# Fitting a minibinder to the loops of a 3D domain protein

The target is a 3D domain-containing protein from Candidatus Epulonipiscium sp., possibly one domain of it: MVSSQITGEKLIQEAQNKIIERGTKSKNEIDGYTYAKALNVKATGYTPYDPGCNGITATGTQAKKGVIAVDPNVIPLGTKVYIPGYGKAVAEDVGGAIKGNKIDLCYTSKAEAYGWGVRNVTVYILND

The starting design is a 69-residue minibinder: SIKIKFLNYLFEIEENKRNGPLIYLYKLVRKKNGKYGYRHQKARVHKTYKKLFKWMLEQMKEIIKEALQ

The site is made of target loops. At the start, the binder's strand 3 lies against target Pro72, Leu77 and Val94 to Gly96, while strand 4 meets target Gly52, Asn54, Ala58 and Thr59. Binder Glu14 forms a salt bridge with target Lys99. Target residues are called so throughout; all others are the binder's.

Every structure and outcome here comes from computation, and none from experiment. Each mutant is built on the running best and compared with it.

## Strands 2 to 4 and the target's loops

What happens to the starting design with Asn19Ile + Tyr24His + His40Ile + Gln41His?

Prediction: it binds much more weakly, with no reliable placement on the target. Asn19 hydrogen-bonds to the backbone of target Leu77, which an isoleucine side chain cannot do. Tyr24 covers target Val94 and Gly95 and hydrogen-bonds to target Lys99, and the shorter histidine may not reach.

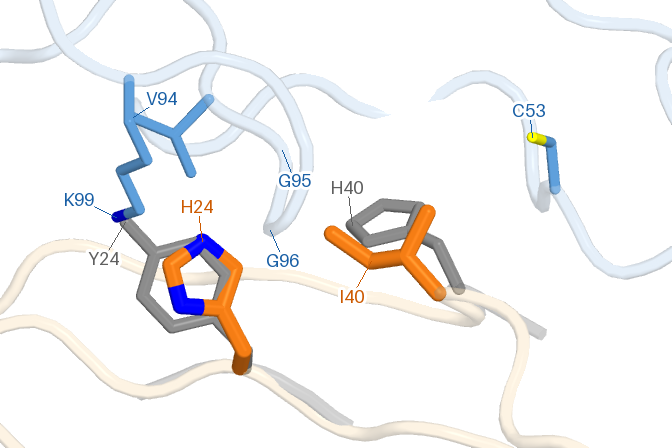
Tyr24His and His40Ile, overlaid on the earlier pose near target Val94 to Gly96 and Lys99, with old side chains gray, new ones orange and target residues blue. The close-ups each come from a single predicted structure, whose polar contacts are dashed; the text counts only contacts that most of the models share.

How does Glu14Ala + Glu15Met + Arg39Met fare?

Prediction: the modelled interaction gets far weaker, and its geometry is uncertain. Of the three original residues, only Glu14 has a steady contact. Losing its salt bridge to target Lys99 is a plausible cause, though three charges disappear together.

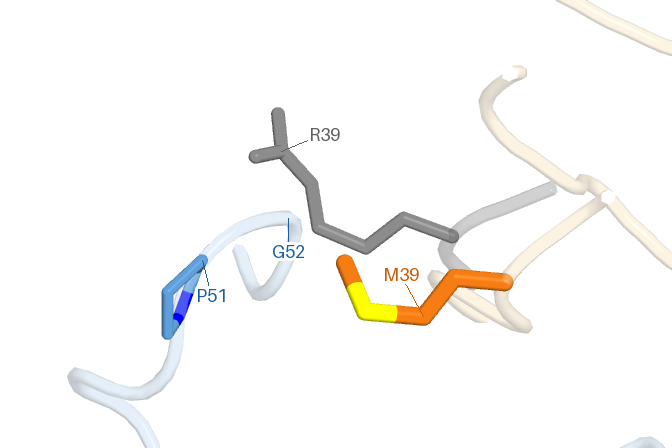
Arg39Met near target Pro51 and Gly52.

What about Arg18Lys + Asn19Tyr + Lys42Arg?

Prediction: this mutant binds more tightly and becomes the running best. Tyr19 keeps the hydrogen bond to target Leu77 and extends the packing to target Pro72 and Pro76, nonpolar surfaces that suit a ring. Arg42 still rests on target Asn54 and adds a hydrogen bond to the backbone of target Gly52. These gains seem to outweigh looser contacts at positions 18, 22 and 26.

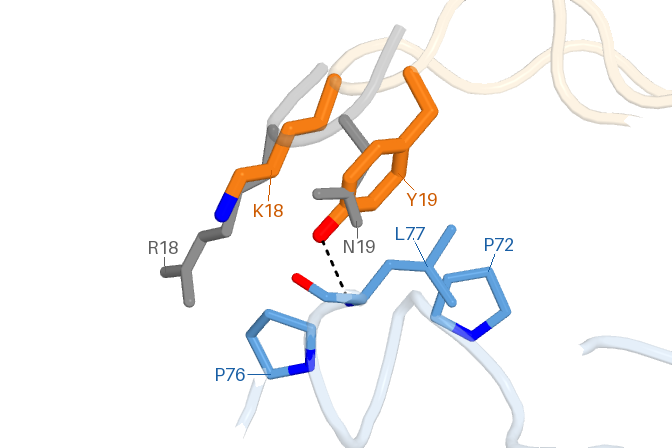
Asn19Tyr and Arg18Lys beside target Pro72, Pro76 and Leu77.

What follows from Asn16Asp + Leu22Phe + Arg39Gly + Gln41Glu?

Prediction: the set is strongly unfavorable, leaving no dependable pose. Asn16 hydrogen-bonds to target Asn73, and Gln41 lies against target Gly52. Turning both amides into acids may put charge where it is poorly accommodated, and glycine may loosen strand 4.

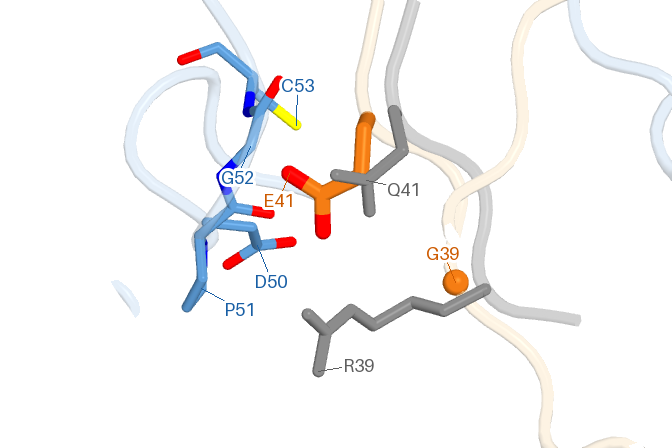
Gln41Glu and Arg39Gly, overlaid on the earlier pose near target Asp50 to Cys53.

## The surface around target Pro72 and Val94

Where does Glu14Val + Leu22Phe + Glu62Leu lead?

Prediction: binding gets weaker. Leu22 only grazes target Pro72, whereas Phe22 sits against target Pro72, Leu77 and Val94. Val14, however, gives up the salt bridge to target Lys99, which may cost more than the ring gains. Position 62 makes no lasting contact either way.

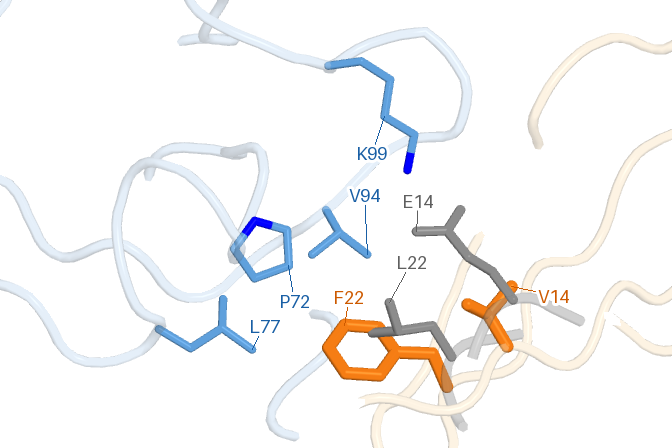
Leu22Phe and Glu14Val with target Pro72, Leu77, Val94 and Lys99.

And Leu7Met + Leu22Phe + His40Phe?

Prediction: the modelled interaction gets stronger, giving a new running best. Phe22 makes the same three contacts, this time with Glu14 retained. Where His40 merely brushed the target, Phe40 lies on target Gly95 and Gly96, whose lack of side chains lets a flat ring approach the backbone. Met7 has no steady contact, so the rings are the likelier contributors.

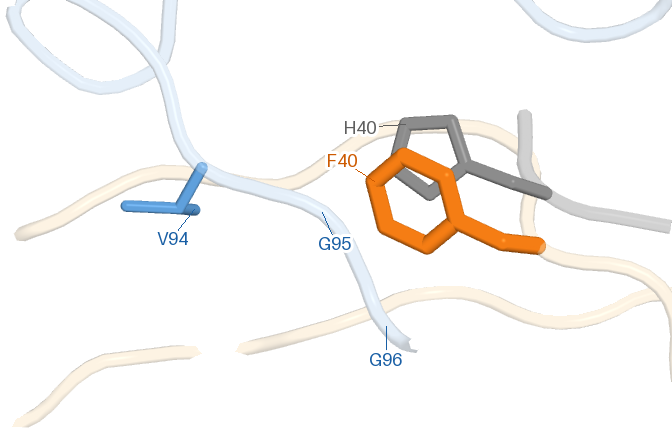
His40Phe beside target Val94, Gly95 and Gly96.

Does Asn16His + Met56Gln + Glu62Leu make a difference?

Prediction: binding is about the same, and the running best stays. His16 trades a hydrogen bond to target Asn73 for a glancing touch, apparently at little cost. The two helix positions stay clear of the target.

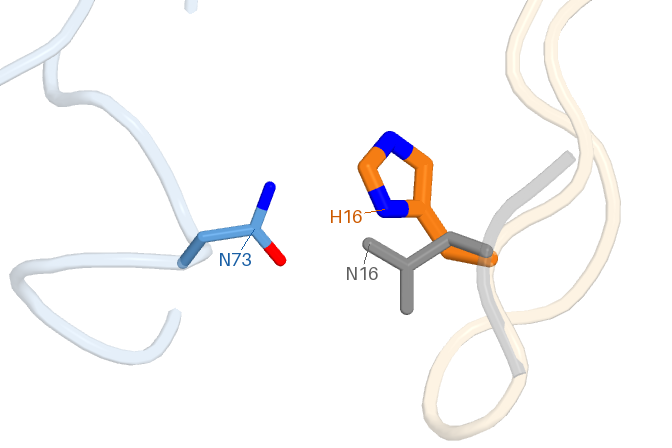
Asn16His next to target Asn73.

## The contacts with target Gly52 and Leu77

What does Glu14Ser + Arg39Val + Arg42Glu do?

Prediction: the mutant binds far more weakly and finds no settled position. Glu14 and Arg39 touch the target only lightly in the running best. The clearest suspect is Glu42, which reverses a charge and cannot donate arginine's hydrogen bond to the backbone of target Gly52.

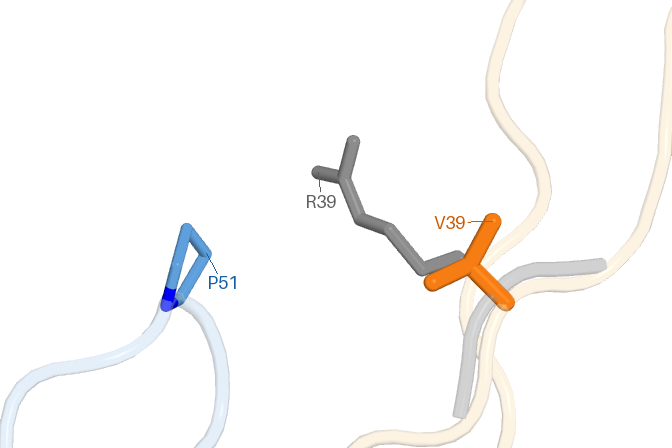
Arg39Val, overlaid on the earlier pose near target Pro51.

How does the binder respond to Glu14Ala + Asn16Ser + Tyr19Arg + Arg44Lys?

Prediction: the modelled interaction weakens sharply, and the pose cannot be trusted. Arginine brings a charge to where Tyr19 covers nonpolar target Pro72 and Leu77. Asn16's bond to target Asn73 and Arg44's packing against target Ala58 and Gly60 are also at risk, so the blame cannot be assigned.

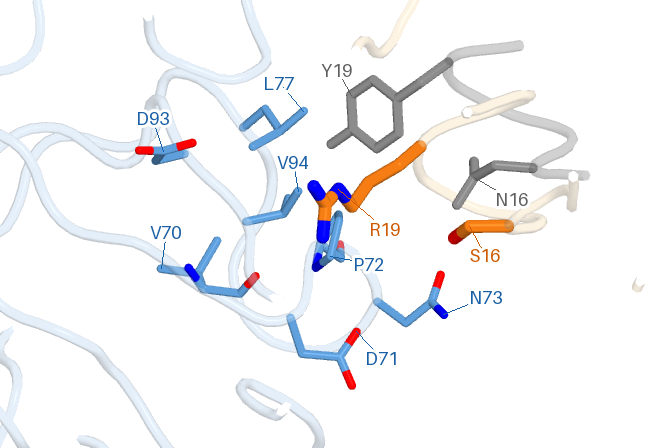
Tyr19Arg and Asn16Ser, overlaid on the earlier pose near target Pro72, Asn73 and Leu77.

What if two starting residues return, with Tyr19Asn + Arg42Lys?

Prediction: the reversal is highly unfavorable, with no convincing complex. It removes the ring on target Pro72 and Leu77 and the arginine that bonds to target Gly52. At least one of these matters in this background, and lysine's positive charge does not rescue the pair.

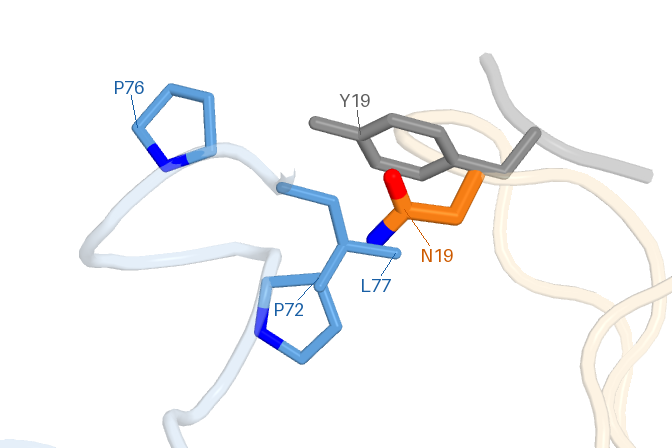
Tyr19Asn, overlaid on the earlier pose near target Pro72, Pro76 and Leu77.

What comes of Asn16His + Tyr19Gln + His46Phe + Phe53Leu?

Prediction: the mutant binds more tightly and takes over as the running best. Gln19 hydrogen-bonds to the backbone of both target Pro72 and Leu77 and rests on target Pro76, so its amide may bridge what the shorter asparagine did not. His16 now hydrogen-bonds to target Asn73 and packs there and on target Pro72. Lys17 also engages target Asn73, while Tyr24 loses its bond to target Lys99. Positions 46 and 53 have no steady target contact.

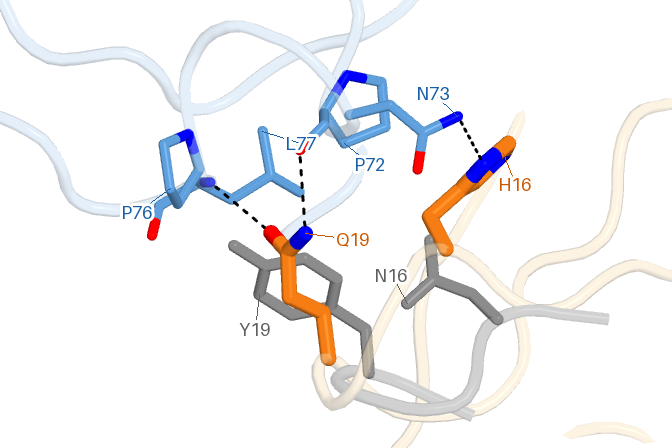
Tyr19Gln and Asn16His with target Pro72, Asn73, Pro76 and Leu77.

## Strand 3 and the pairing with target Ala58

What is the effect of Phe22Tyr + Arg39Tyr + Val45Leu?

Prediction: binding becomes much weaker, although the complex still forms in the model. Tyr22 keeps phenylalanine's contacts but brings a hydroxyl to a nonpolar patch. Leu45 keeps the backbone hydrogen bond with target Ala58 while shifting from target Thr59 to Leu77. Position 39 loses its light touch on target Pro51, and Lys17 lets go of target Asn73. These modest changes only partly explain so large a drop.

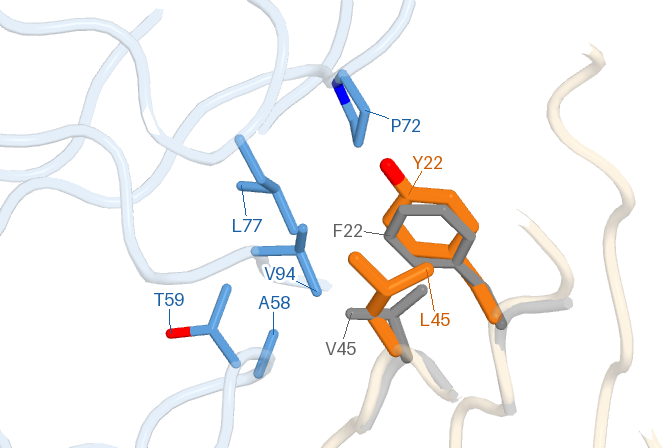
Phe22Tyr and Val45Leu among target Ala58, Thr59, Pro72, Leu77 and Val94.

And Pro21Tyr + Met56Gln?

Prediction: the pair is favorable and is carried forward in the running best. Neither position holds a target contact before or after. Elsewhere, Tyr24 regains its bond to target Lys99 and Val45 reaches target Leu77, while some contacts around target Asn73 fade. Replacing proline restores a backbone NH and may let strand 3 settle differently, but the contacts do not establish a cause.

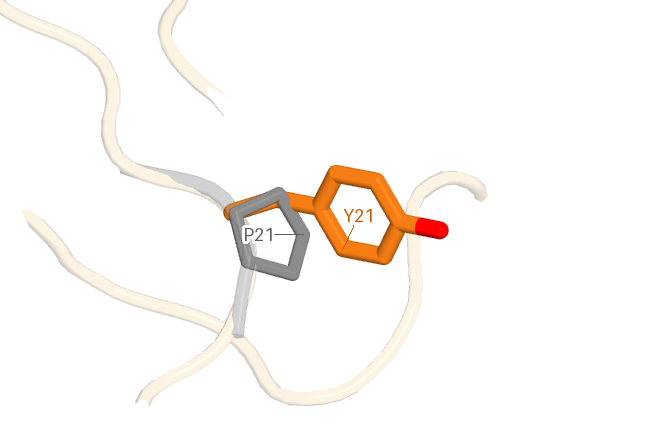
Pro21Tyr, with no target residue close enough to be drawn.

## Strand 4 and its neighbors across the site

How does Phe40Lys + Ala43Val + Arg44Leu turn out?

Prediction: the modelled interaction gets much weaker, with no well-defined pose. Lysine replaces the flat ring on target Gly95 and Gly96, and leucine cannot supply a side-chain hydrogen bond where Arg44 bonds to the backbone of target Ala58. Ala43 lies just at the surface of target Thr57, Ala58 and Val94, where valine may be too bulky.

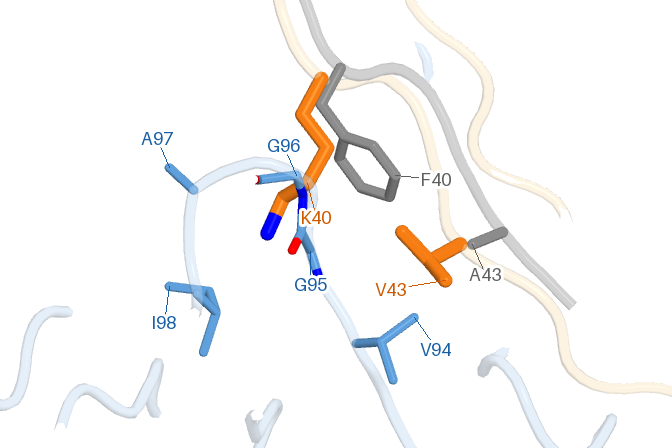
Phe40Lys and Ala43Val, overlaid on the earlier pose near target Val94 to Ile98.

What do two acids, Gln19Asp + Ala43Glu, bring?

Prediction: the mutant binds far more weakly and cannot be placed with confidence. Aspartate is shorter than glutamine and cannot donate its hydrogen bonds to target Pro72 and Leu77. Glu43 may also bury a charge near target Asp93.

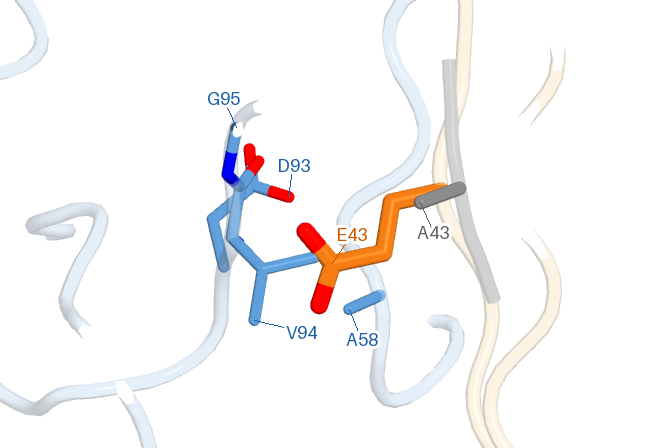
Ala43Glu, overlaid on the earlier pose near target Ala58, Asp93, Val94 and Gly95.

What about His16Tyr + Phe22Lys + Phe40Met + Arg42Tyr?

Prediction: the combination is very unfavorable, and the binding mode is unresolved. Both packing phenylalanines go, along with the side chains that bond to target Asn73 and Gly52. A lysine against target Pro72 and Leu77 looks especially ill-suited, though its effect is not separated from the others.

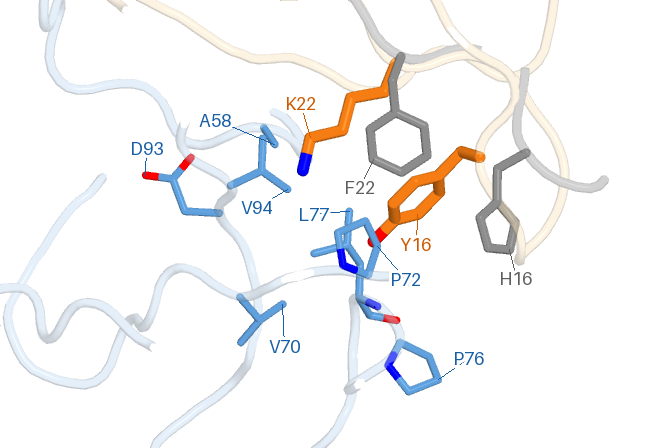
Phe22Lys and His16Tyr, overlaid on the earlier pose near target Pro72, Pro76, Leu77 and Val94.

Where does Gln19Met + Arg39Ile + Ala43His + Val45Lys leave the binder?

Prediction: binding weakens greatly, and no credible pose emerges. Methionine has roughly glutamine's length but lacks its amide. Histidine may crowd position 43, and lysine puts a charge where Val45 nestles against target Thr59 and Leu77.

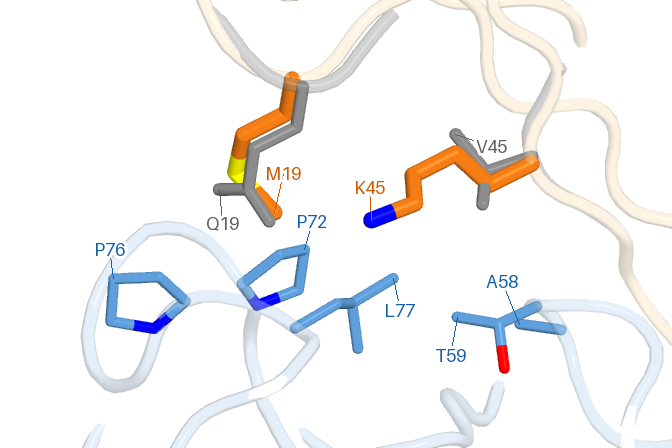
Gln19Met and Val45Lys, overlaid on the earlier pose near target Ala58, Thr59, Pro72, Pro76 and Leu77.

What happens with Gln19Tyr + Phe40His + Glu62Leu?

Prediction: the modelled interaction gets weaker. Tyr19 packs on target Pro72 and Leu77 but keeps only one of glutamine's two backbone hydrogen bonds. His40 skims the glycines that Phe40 covers; Tyr24 picks up contact there as Tyr26 loses it. Leu62 again stays off the interface, which points toward positions 19 and 40 without separating them.

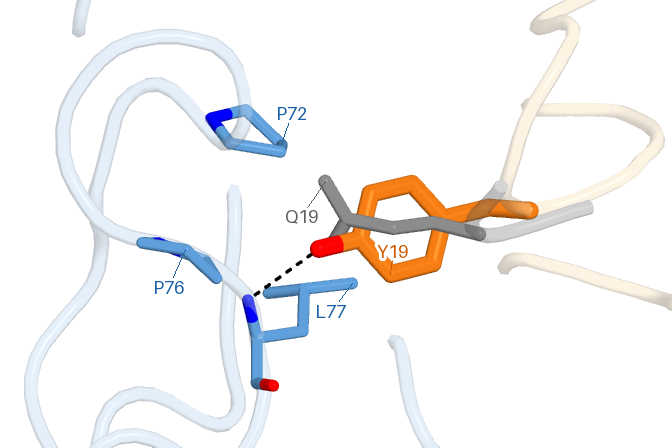
Gln19Tyr beside target Pro72, Pro76 and Leu77.

## What the target wants from a binder

The best design overall is the Pro21Tyr + Met56Gln mutant, predicted to bind far more tightly than the start, with a confidently modelled interface: SIKIKFMNYLFEIEEHKKQGYFIYLYKLVRKKNGKYGYRFQRARVFKTYKKLLKWQLEQMKEIIKEALQ

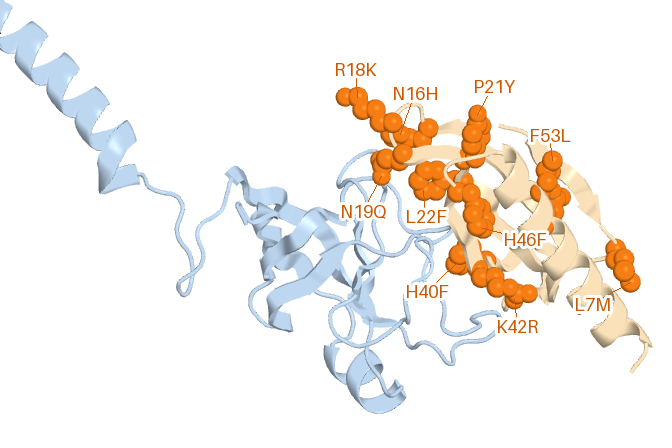
The final complex, with the target pale blue, the binder pale orange and side chains that differ from the start as orange spheres.

It carries Leu7Met + Asn16His + Arg18Lys + Asn19Gln + Pro21Tyr + Leu22Phe + His40Phe + Lys42Arg + His46Phe + Phe53Leu + Met56Gln. All arrived in groups, so their individual roles are inferred.

The predictions favor rings on the target's nonpolar and flat surfaces: Phe22 on target Pro72 and Leu77, Phe40 and Tyr26 on the glycines of the Gly95–Gly96 loop, and Tyr24 between target Val94 and Lys99. They also favor hydrogen-bond donors that reach exposed target backbone: Gln19 to target Pro72 and Leu77, Arg42 to target Gly52, and Arg44 to target Ala58. His16 bonds to target Asn73, Gln41 rests on target Gly52, and the compact Val45 pairs backbone to backbone with target Ala58.

They disfavor mutants with charges at positions 19, 22, 40 and 45, acids at 41 and 42, or anything larger than alanine at 43. Glu14 and Arg39 also seem worth keeping: their contacts end up marginal, yet every mutant that replaces either is predicted to bind more weakly.